# Designing a minibinder against a DUF2577 domain-containing protein

The target was a DUF2577 domain-containing protein from Oscillospiraceae.

Target sequence: MAEETEKTSIKQLFQGMVGNGAEVLQGIVKSTSPLKIQIVNDEKLIIGQNITIVPWHLTDYSTEVTVHWRTESESGGSGDASFASHSHAIEGRKAITVHNALKVGEKVHVLAFNKGKQYFVLDRVS

Starting binder sequence: SEREARRRLRKILRQIIDAFEHMRGLSPRVRRRLEELKRAYREGDLERAFKAALAALEAKANQ

The two are predicted to dock like this:
């Protein structure tokens, strides 16, 4: 296959995009309420909640899933009698909460934009 | 790898789109930039999509 797709790394893509007034930085979450992120390699730069956008998926968010399973949960800890309705198949769309909010100590990539005055959290660094 | 880097960038762009779609009170300027971003994203034009994403973010910050 042609080398053009293999020569482009995410670093190179972002470097080519720096001319658009943006920069990708690493940060460490220092606080979550209020949000504070320490930018790596700049001990004086801690970005705060008011200048940082956190995408929806990095929160405790609600969504729906399609499920096909049988639950074992028992309301009130009851036995089997009143409770056959709690030990039946659950099928279809079900609302859940995904606990994916940022936590203290996590590393993130952030996008600095607007001449370094504002930030968008891109994702956690693996 | 290069392929992995492009996949990660595409994921980041999707996340920016999703973030905007969960916001309320977007100005017409922000919405126009978001539509440009979504179009470029669908076409696989990651550079144009990223430029549109920056424009949308700056418009949001300044509204």

Every structure and binding outcome here is a model prediction, and none should be taken as an experimental result.

## 1. Leu57Val

We began with Leu57Val, and predicted binding was much weaker than for the starting design, our incumbent. In the binder's third helix, Leu57 had rested against the target's Phe113 and Phe120. With valine, the binder could not be placed reliably. Valine is shorter and less suited to a helix, so it may have fallen short of that aromatic pair.

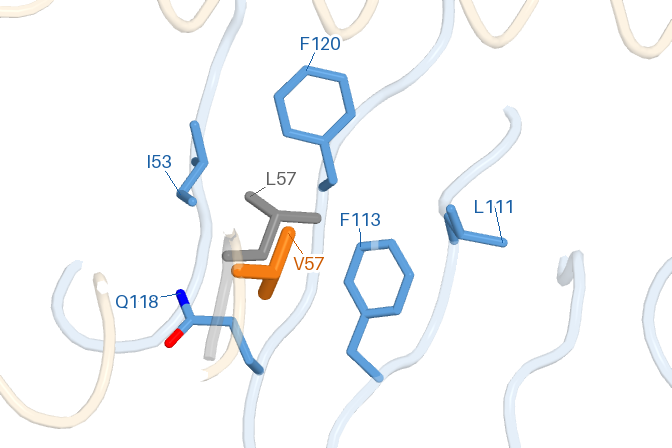
Leu57Val near the target's Phe113 and Phe120, with the old side chain in gray, the new one in orange and target residues in blue. Throughout, dashed lines are the polar contacts of just the one model drawn; the text counts only contacts that most of the models share.

## 2. Ala61Ile

The next candidate, Ala61Ile, ranked lower than the incumbent. Near the end of the third helix, alanine had touched the target's Phe113 and Gln118. Isoleucine kept both and reached the target's Ile53, while the binder's distant Glu2 lost contact with the target's Lys7. So an added hydrophobic contact was no guarantee of improvement; perhaps the branched side chain fitted awkwardly.

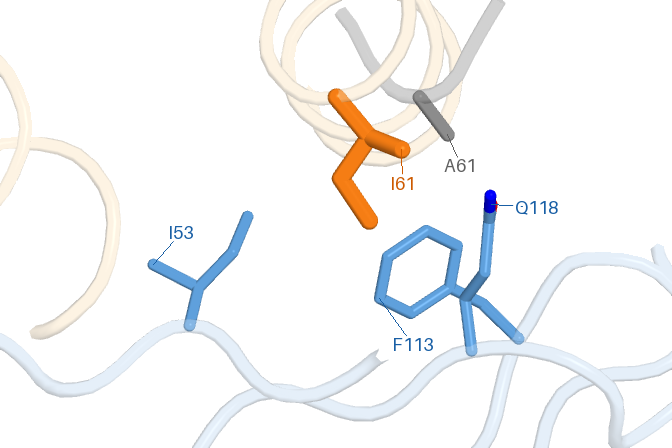
Ala61Ile with the target's Ile53, Phe113 and Gln118.

## 3. Leu54Phe

Leu54Phe underperformed in silico. Leu54, also in the third helix, had lain against the target's Asn20 and Ala22, and the phenylalanine variant gave no dependable binding arrangement. Both side chains are hydrophobic, which suggests the trouble was shape: a rigid ring may need more room than this spot offered.

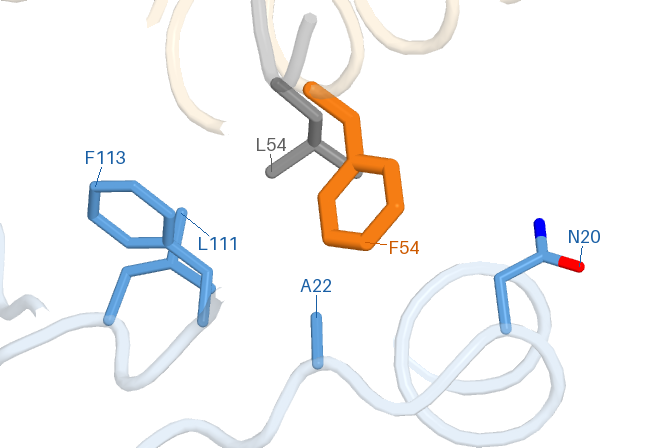
Leu54Phe beside the target's Asn20, Ala22, Leu111 and Phe113.

## 4. Glu2Arg/Leu57Phe

Together, Glu2Arg/Leu57Phe were predicted to destabilize the complex severely. At the start of the binder's first helix, Glu2 had touched the target's Glu6 and Lys7 and hydrogen-bonded to the backbone of its Lys7 and Thr8. Leu57 had met the target's two phenylalanines. The variant's placement was uncertain, and we could not separate the charge reversal from the added ring.

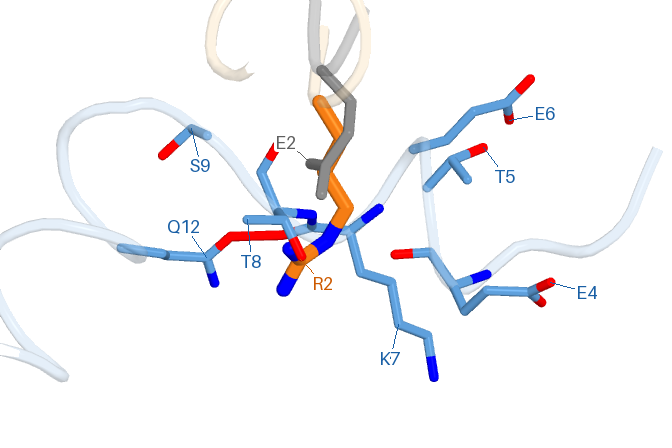
Glu2Arg near the target's Glu6, Lys7 and Thr8, with the variant laid onto the earlier design's pose.

## 5. Glu58Asp

Glu58Asp was predicted to weaken binding. From the third helix, Glu58 had only grazed the target's Asn20, Phe113 and Asn114, and aspartate grazed just the last two. The binder's Leu57 also lost the target's Phe120, and its Glu2 lost the target's Lys7. The charge was unchanged, so shorter reach or aspartate's poorer helix preference may have mattered.

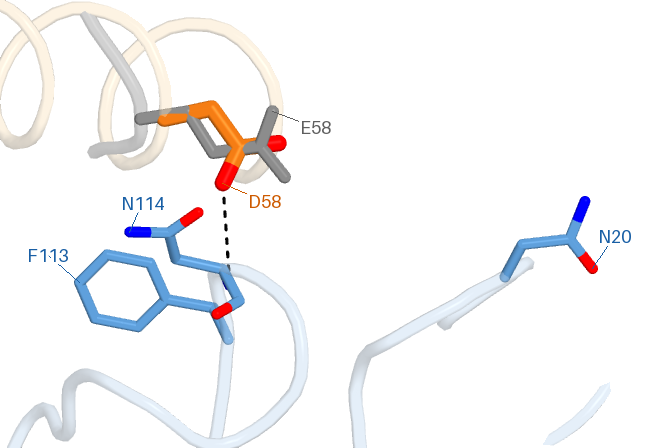
Glu58Asp with the target's Asn20, Phe113 and Asn114.

## 6. Tyr41Ala

Tyr41Ala ranked higher and became the incumbent. Position 41 lay in the binder's second helix, where neither side chain made lasting contact with the target. Elsewhere, the binder's Gln15 gained a hydrogen bond to the backbone of the target's Leu122, and its Glu2 lost the target's Lys7. The effect was presumably indirect, perhaps through how the helices settled together.

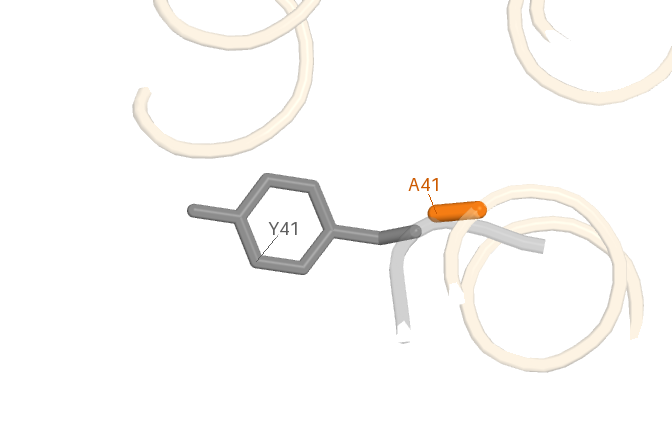
Tyr41Ala, with no target residue close enough to be drawn.

## 7. Gln15Leu/Glu35Arg

Gln15Leu/Glu35Arg outperformed the incumbent in silico, and both substitutions were carried forward. In the first helix, Gln15 had hydrogen-bonded to the target's Asp123 and the backbone of its Leu122. Leucine traded those bonds for a nonpolar contact with Leu122. Position 35, in the second helix, stayed clear of the target before and after.

Burying leucine against leucine is an appealing explanation, since exposed hydrogen bonds must compete with water. But the substitutions came together, and neither could claim the credit alone.

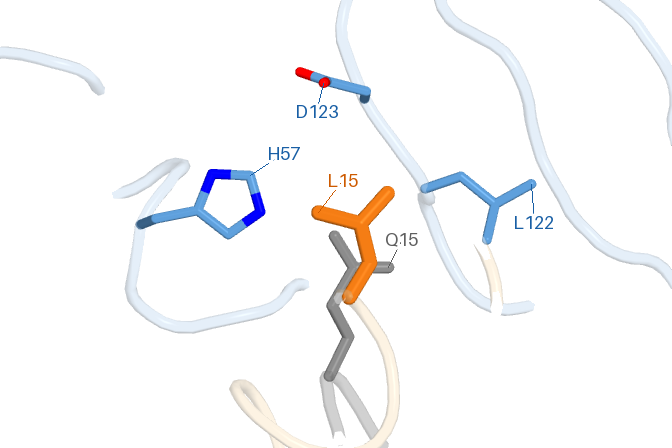
Gln15Leu with the target's His57, Leu122 and Asp123.

## 8. Phe50Lys

With Phe50Lys, predicted binding was far weaker. This third-helix phenylalanine had spanned the target's Leu13, Met17, Ala22 and Leu111, a thoroughly nonpolar patch. Lysine reached only Gly16 and Met17. The likely cost was twofold: a broad hydrophobic contact disappeared, and a charge arrived with no obvious partner.

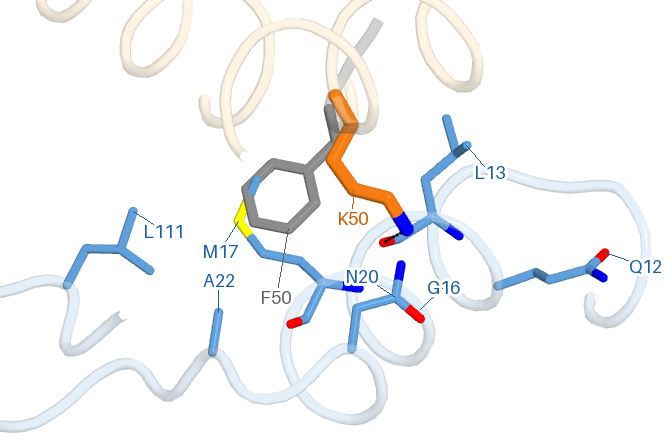
Phe50Lys among the target's Leu13, Gly16, Met17, Ala22 and Leu111.

## 9. Ile12His/Asp18Glu

Ile12His/Asp18Glu, both in the first helix, ranked below the incumbent. Histidine still touched the target's Leu122, as isoleucine had, but the binder's neighboring Leu15 lost its hold on that residue. Position 18 had no persistent target contact either way. A polar ring may have disturbed the cluster around Leu122, although this candidate did not isolate it.

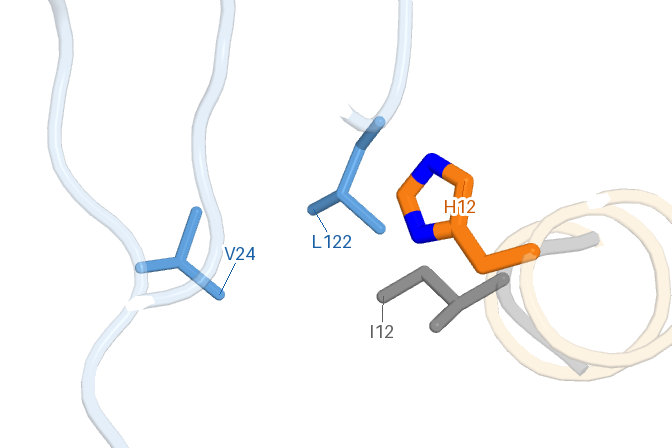
Ile12His with the target's Val24 and Leu122.

## 10. Leu15Glu/Glu47Arg

Leu15Glu/Glu47Arg underperformed by a wide margin in silico. Glutamate at 15 left the target's Leu122 for its His57. In the third helix, Glu47 had skimmed the target's Gln12, whereas arginine leaned on its Met17. The binder's Arg8 and Leu46 picked up the target's Ile10 and Met17, respectively, but its Phe50 lost the target's Ala22 and Leu111.

Those losses, or an acid placed near the target's Asp123, could have been costly. We could not assign the decline to either substitution.

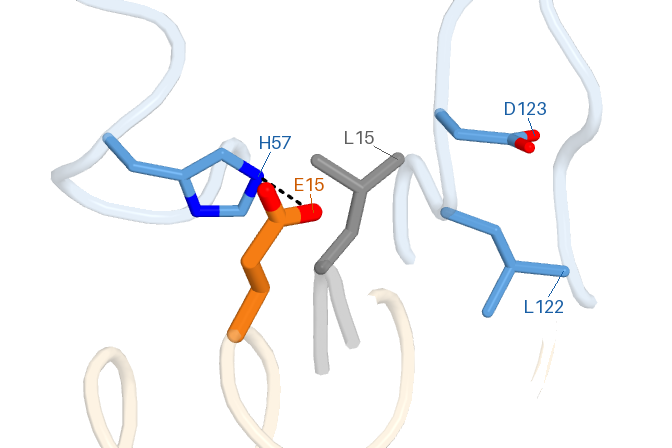
Leu15Glu near the target's His57, Leu122 and Asp123.

## 11. Leu57Trp

Leu57Trp was predicted to weaken binding sharply. Where leucine had met the target's Phe113 and Phe120, tryptophan left the binder without a convincing placement. Valine and tryptophan had now each fared badly alone, and phenylalanine in a pair. The site appeared to need leucine's particular size and shape, even with aromatic neighbors.

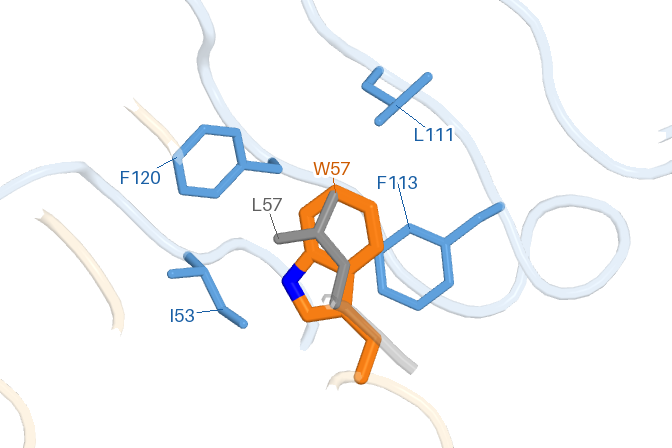
Leu57Trp beside the target's Ile53, Leu111, Phe113 and Phe120.

## 12. His22Tyr

His22Tyr ranked far lower. In the loop after the binder's first helix, histidine had rested on the target's Trp56. Tyrosine kept that contact and added the target's His57, but the binder's Phe50 lost the target's Leu111. The larger ring may have shifted the binder, though these changes did not clearly explain so large a drop.

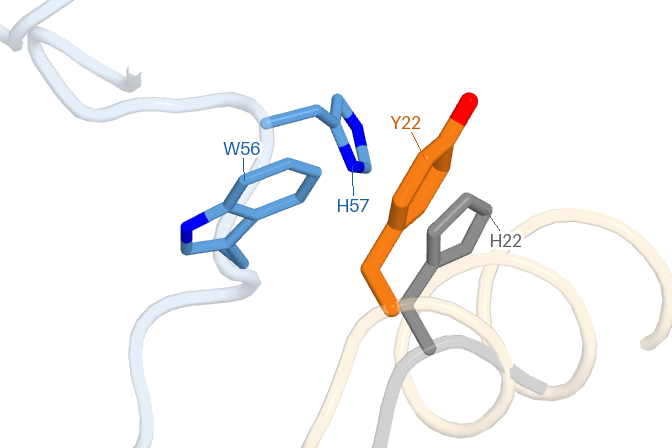
His22Tyr with the target's Trp56 and His57.

## 13. Leu15Trp

Leu15Trp was predicted to destabilize the complex substantially. Leucine had touched the target's Leu122, and tryptophan spread across its His57, Leu122 and Asp123. Meanwhile, the binder's Phe50 lost the target's Ala22. One reading is that extra bulk on the first helix compromised the fit of the third.

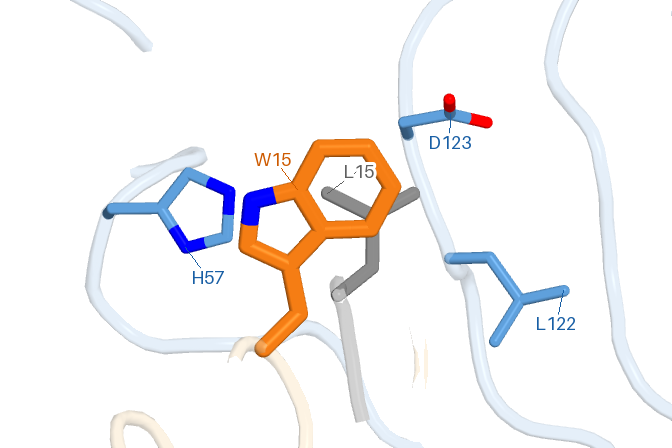
Leu15Trp with the target's His57, Leu122 and Asp123.

## 14. Glu58Tyr

For Glu58Tyr, predicted binding was much weaker. In this incumbent, Glu58 lay against the target's Phe113 and Asn114. You might expect tyrosine to stack with that phenylalanine, but it kept only Asn114. Taken with the aspartate result, this suggested that glutamate's length and flexibility suited the site.

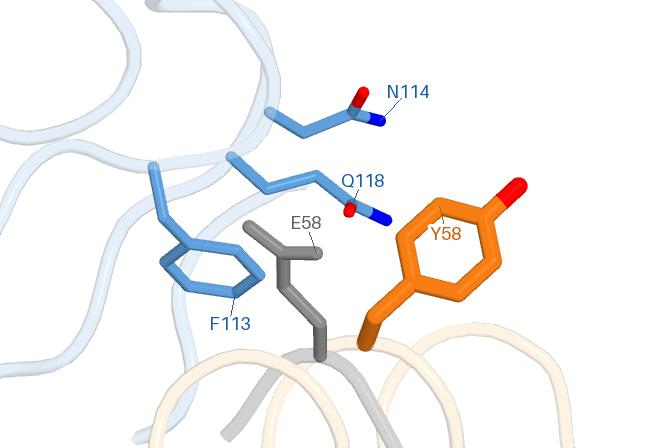
Glu58Tyr near the target's Phe113, Asn114 and Gln118.

## 15. Leu9Glu

Leu9Glu fell well below the incumbent in the ranking. Leu9, in the first helix, had nestled against the target's Leu13, and with glutamate no trustworthy arrangement emerged. A carboxylate is costly to remove from water, so it was probably a poor match for that nonpolar surface.

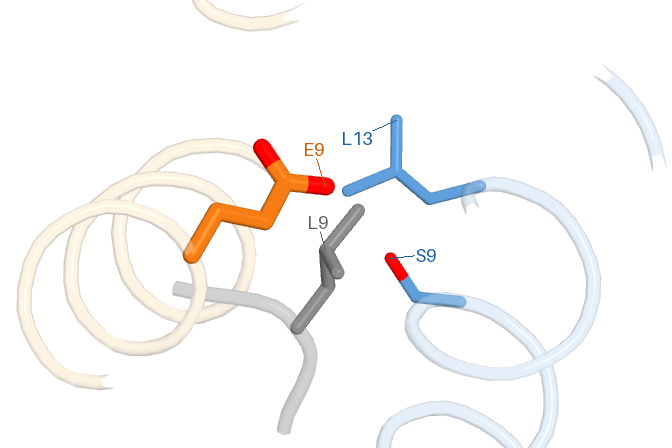
Leu9Glu with the target's Ser9 and Leu13.

## 16. Ile12Arg

Ile12Arg greatly underperformed in silico. Isoleucine had supplied a compact hydrophobic contact with the target's Leu122, whereas the arginine variant could not be positioned with confidence. This time position 12 changed alone, and the result, like the earlier pair containing histidine, was consistent with a need for nonpolar character.

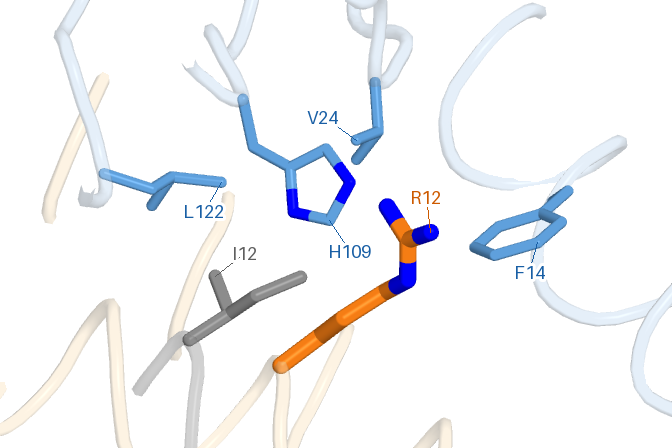
Ile12Arg among the target's Phe14, Val24, His109 and Leu122.

## 17. Leu15Met

Leu15Met was predicted to weaken binding markedly. Methionine retained leucine's contact with the target's Leu122, and the only loss was between the binder's Glu58 and the target's Asn114. The contacts offered little explanation for a decline this large. Possibly leucine's branched shape fitted better than a flexible chain; hydrophobicity alone did not seem sufficient.

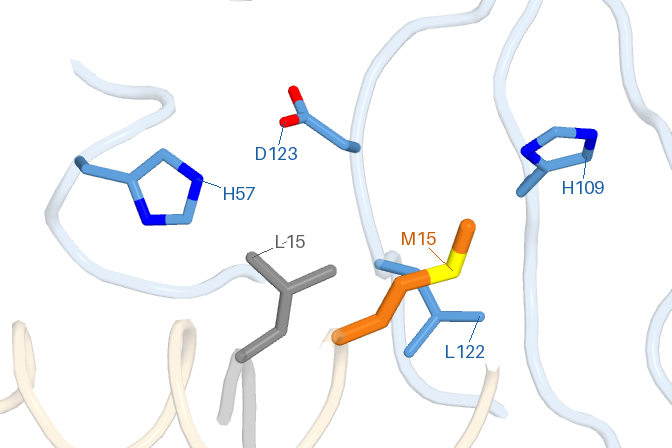
Leu15Met with the target's His57, His109, Leu122 and Asp123.

## 18. Ala19Gly

With Ala19Gly, predicted binding was stronger, and this candidate became the incumbent. Late in the first helix, alanine had touched the target's Pro55 and Phe120. Glycine gave those up and formed a backbone-to-backbone hydrogen bond with the target's Trp56. The binder's Leu15 also gained the target's Asp123, and its Lys60 gained the target's Ile53.

Glycine usually costs a helix some stability. Here, removing the methyl group may have let the two backbones approach closely enough to repay that cost.

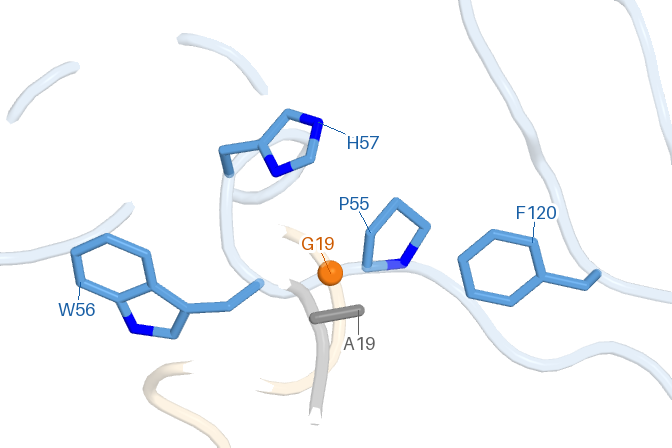
Ala19Gly with the target's Pro55, Trp56, His57 and Phe120.

## 19. Glu2Lys/Leu9Asp

Glu2Lys/Leu9Asp ranked far lower, and the incumbent stayed. Glu2 had only brushed the target's Lys7 and Ile10, while Leu9 had met its Leu13. The variant adopted a different pose, with Lys2 against the target's Trp56 and Asp9 touching its Pro55 and hydrogen-bonding to the Trp56 backbone. Losing the leucine may have released the original arrangement, in keeping with Leu9Glu, but the lysine could also have contributed.

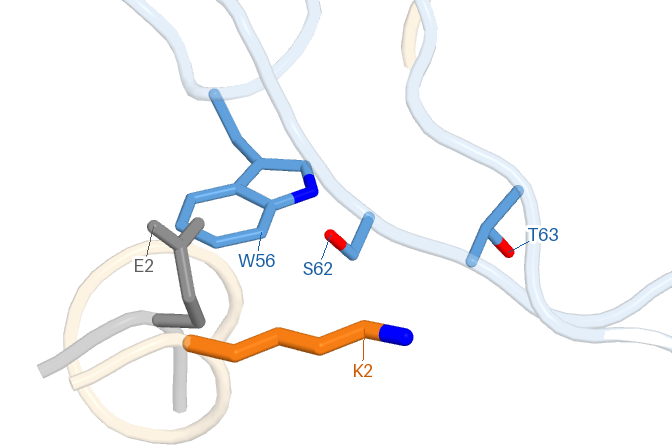
Glu2Lys near the target's Trp56, Ser62 and Thr63, with the old binder laid onto the new pose.

## The resulting design and the target's preferences

The best design overall was candidate 18, carrying Gln15Leu/Ala19Gly/Glu35Arg/Tyr41Ala. It ranked far higher than the starting design, and its interface was predicted with confidence.

Final binder sequence: SEREARRRLRKILRLIIDGFEHMRGLSPRVRRRLRELKRAAREGDLERAFKAALAALEAKANQ

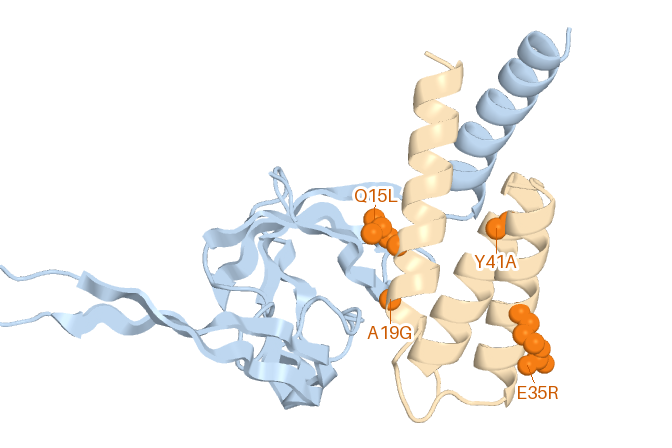
The whole final complex, with the target in pale blue, the binder in pale orange and side chains that differ from the start as orange spheres.

So what did this target want? The predictions favored closely fitted hydrophobic side chains on two binder helices. On the first, Leu9 met the target's Leu13, Ile12 and Leu15 shared its Leu122, and Ile16, never varied, met its Phe120. On the third, they favored Phe50 against the target's Met17 and Ala22, Leu54 against its Asn20 and Ala22, and Leu57 against its Phe113 and Phe120.

Around that core, they favored glycine at binder position 19, whose backbone bonded to the target's Trp56, and histidine at 22 against the same residue. Glutamate was preferred at 58 and a small alanine at 61, both beside the target's Phe113. The binder's Lys11 kept a salt bridge with the target's Asp123, though its importance went untested. Away from the interface, Ala41 helped, while Arg35 was only assessed together with Leu15.

The predictions argued against charges at binder positions 9, 12 and 50, against larger rings at 15, 22, 54, 57 and 58, and against assuming that a similar side chain would serve, as Leu57Val, Glu58Asp and Leu15Met showed. Above all, they favored a precise fit over added bulk.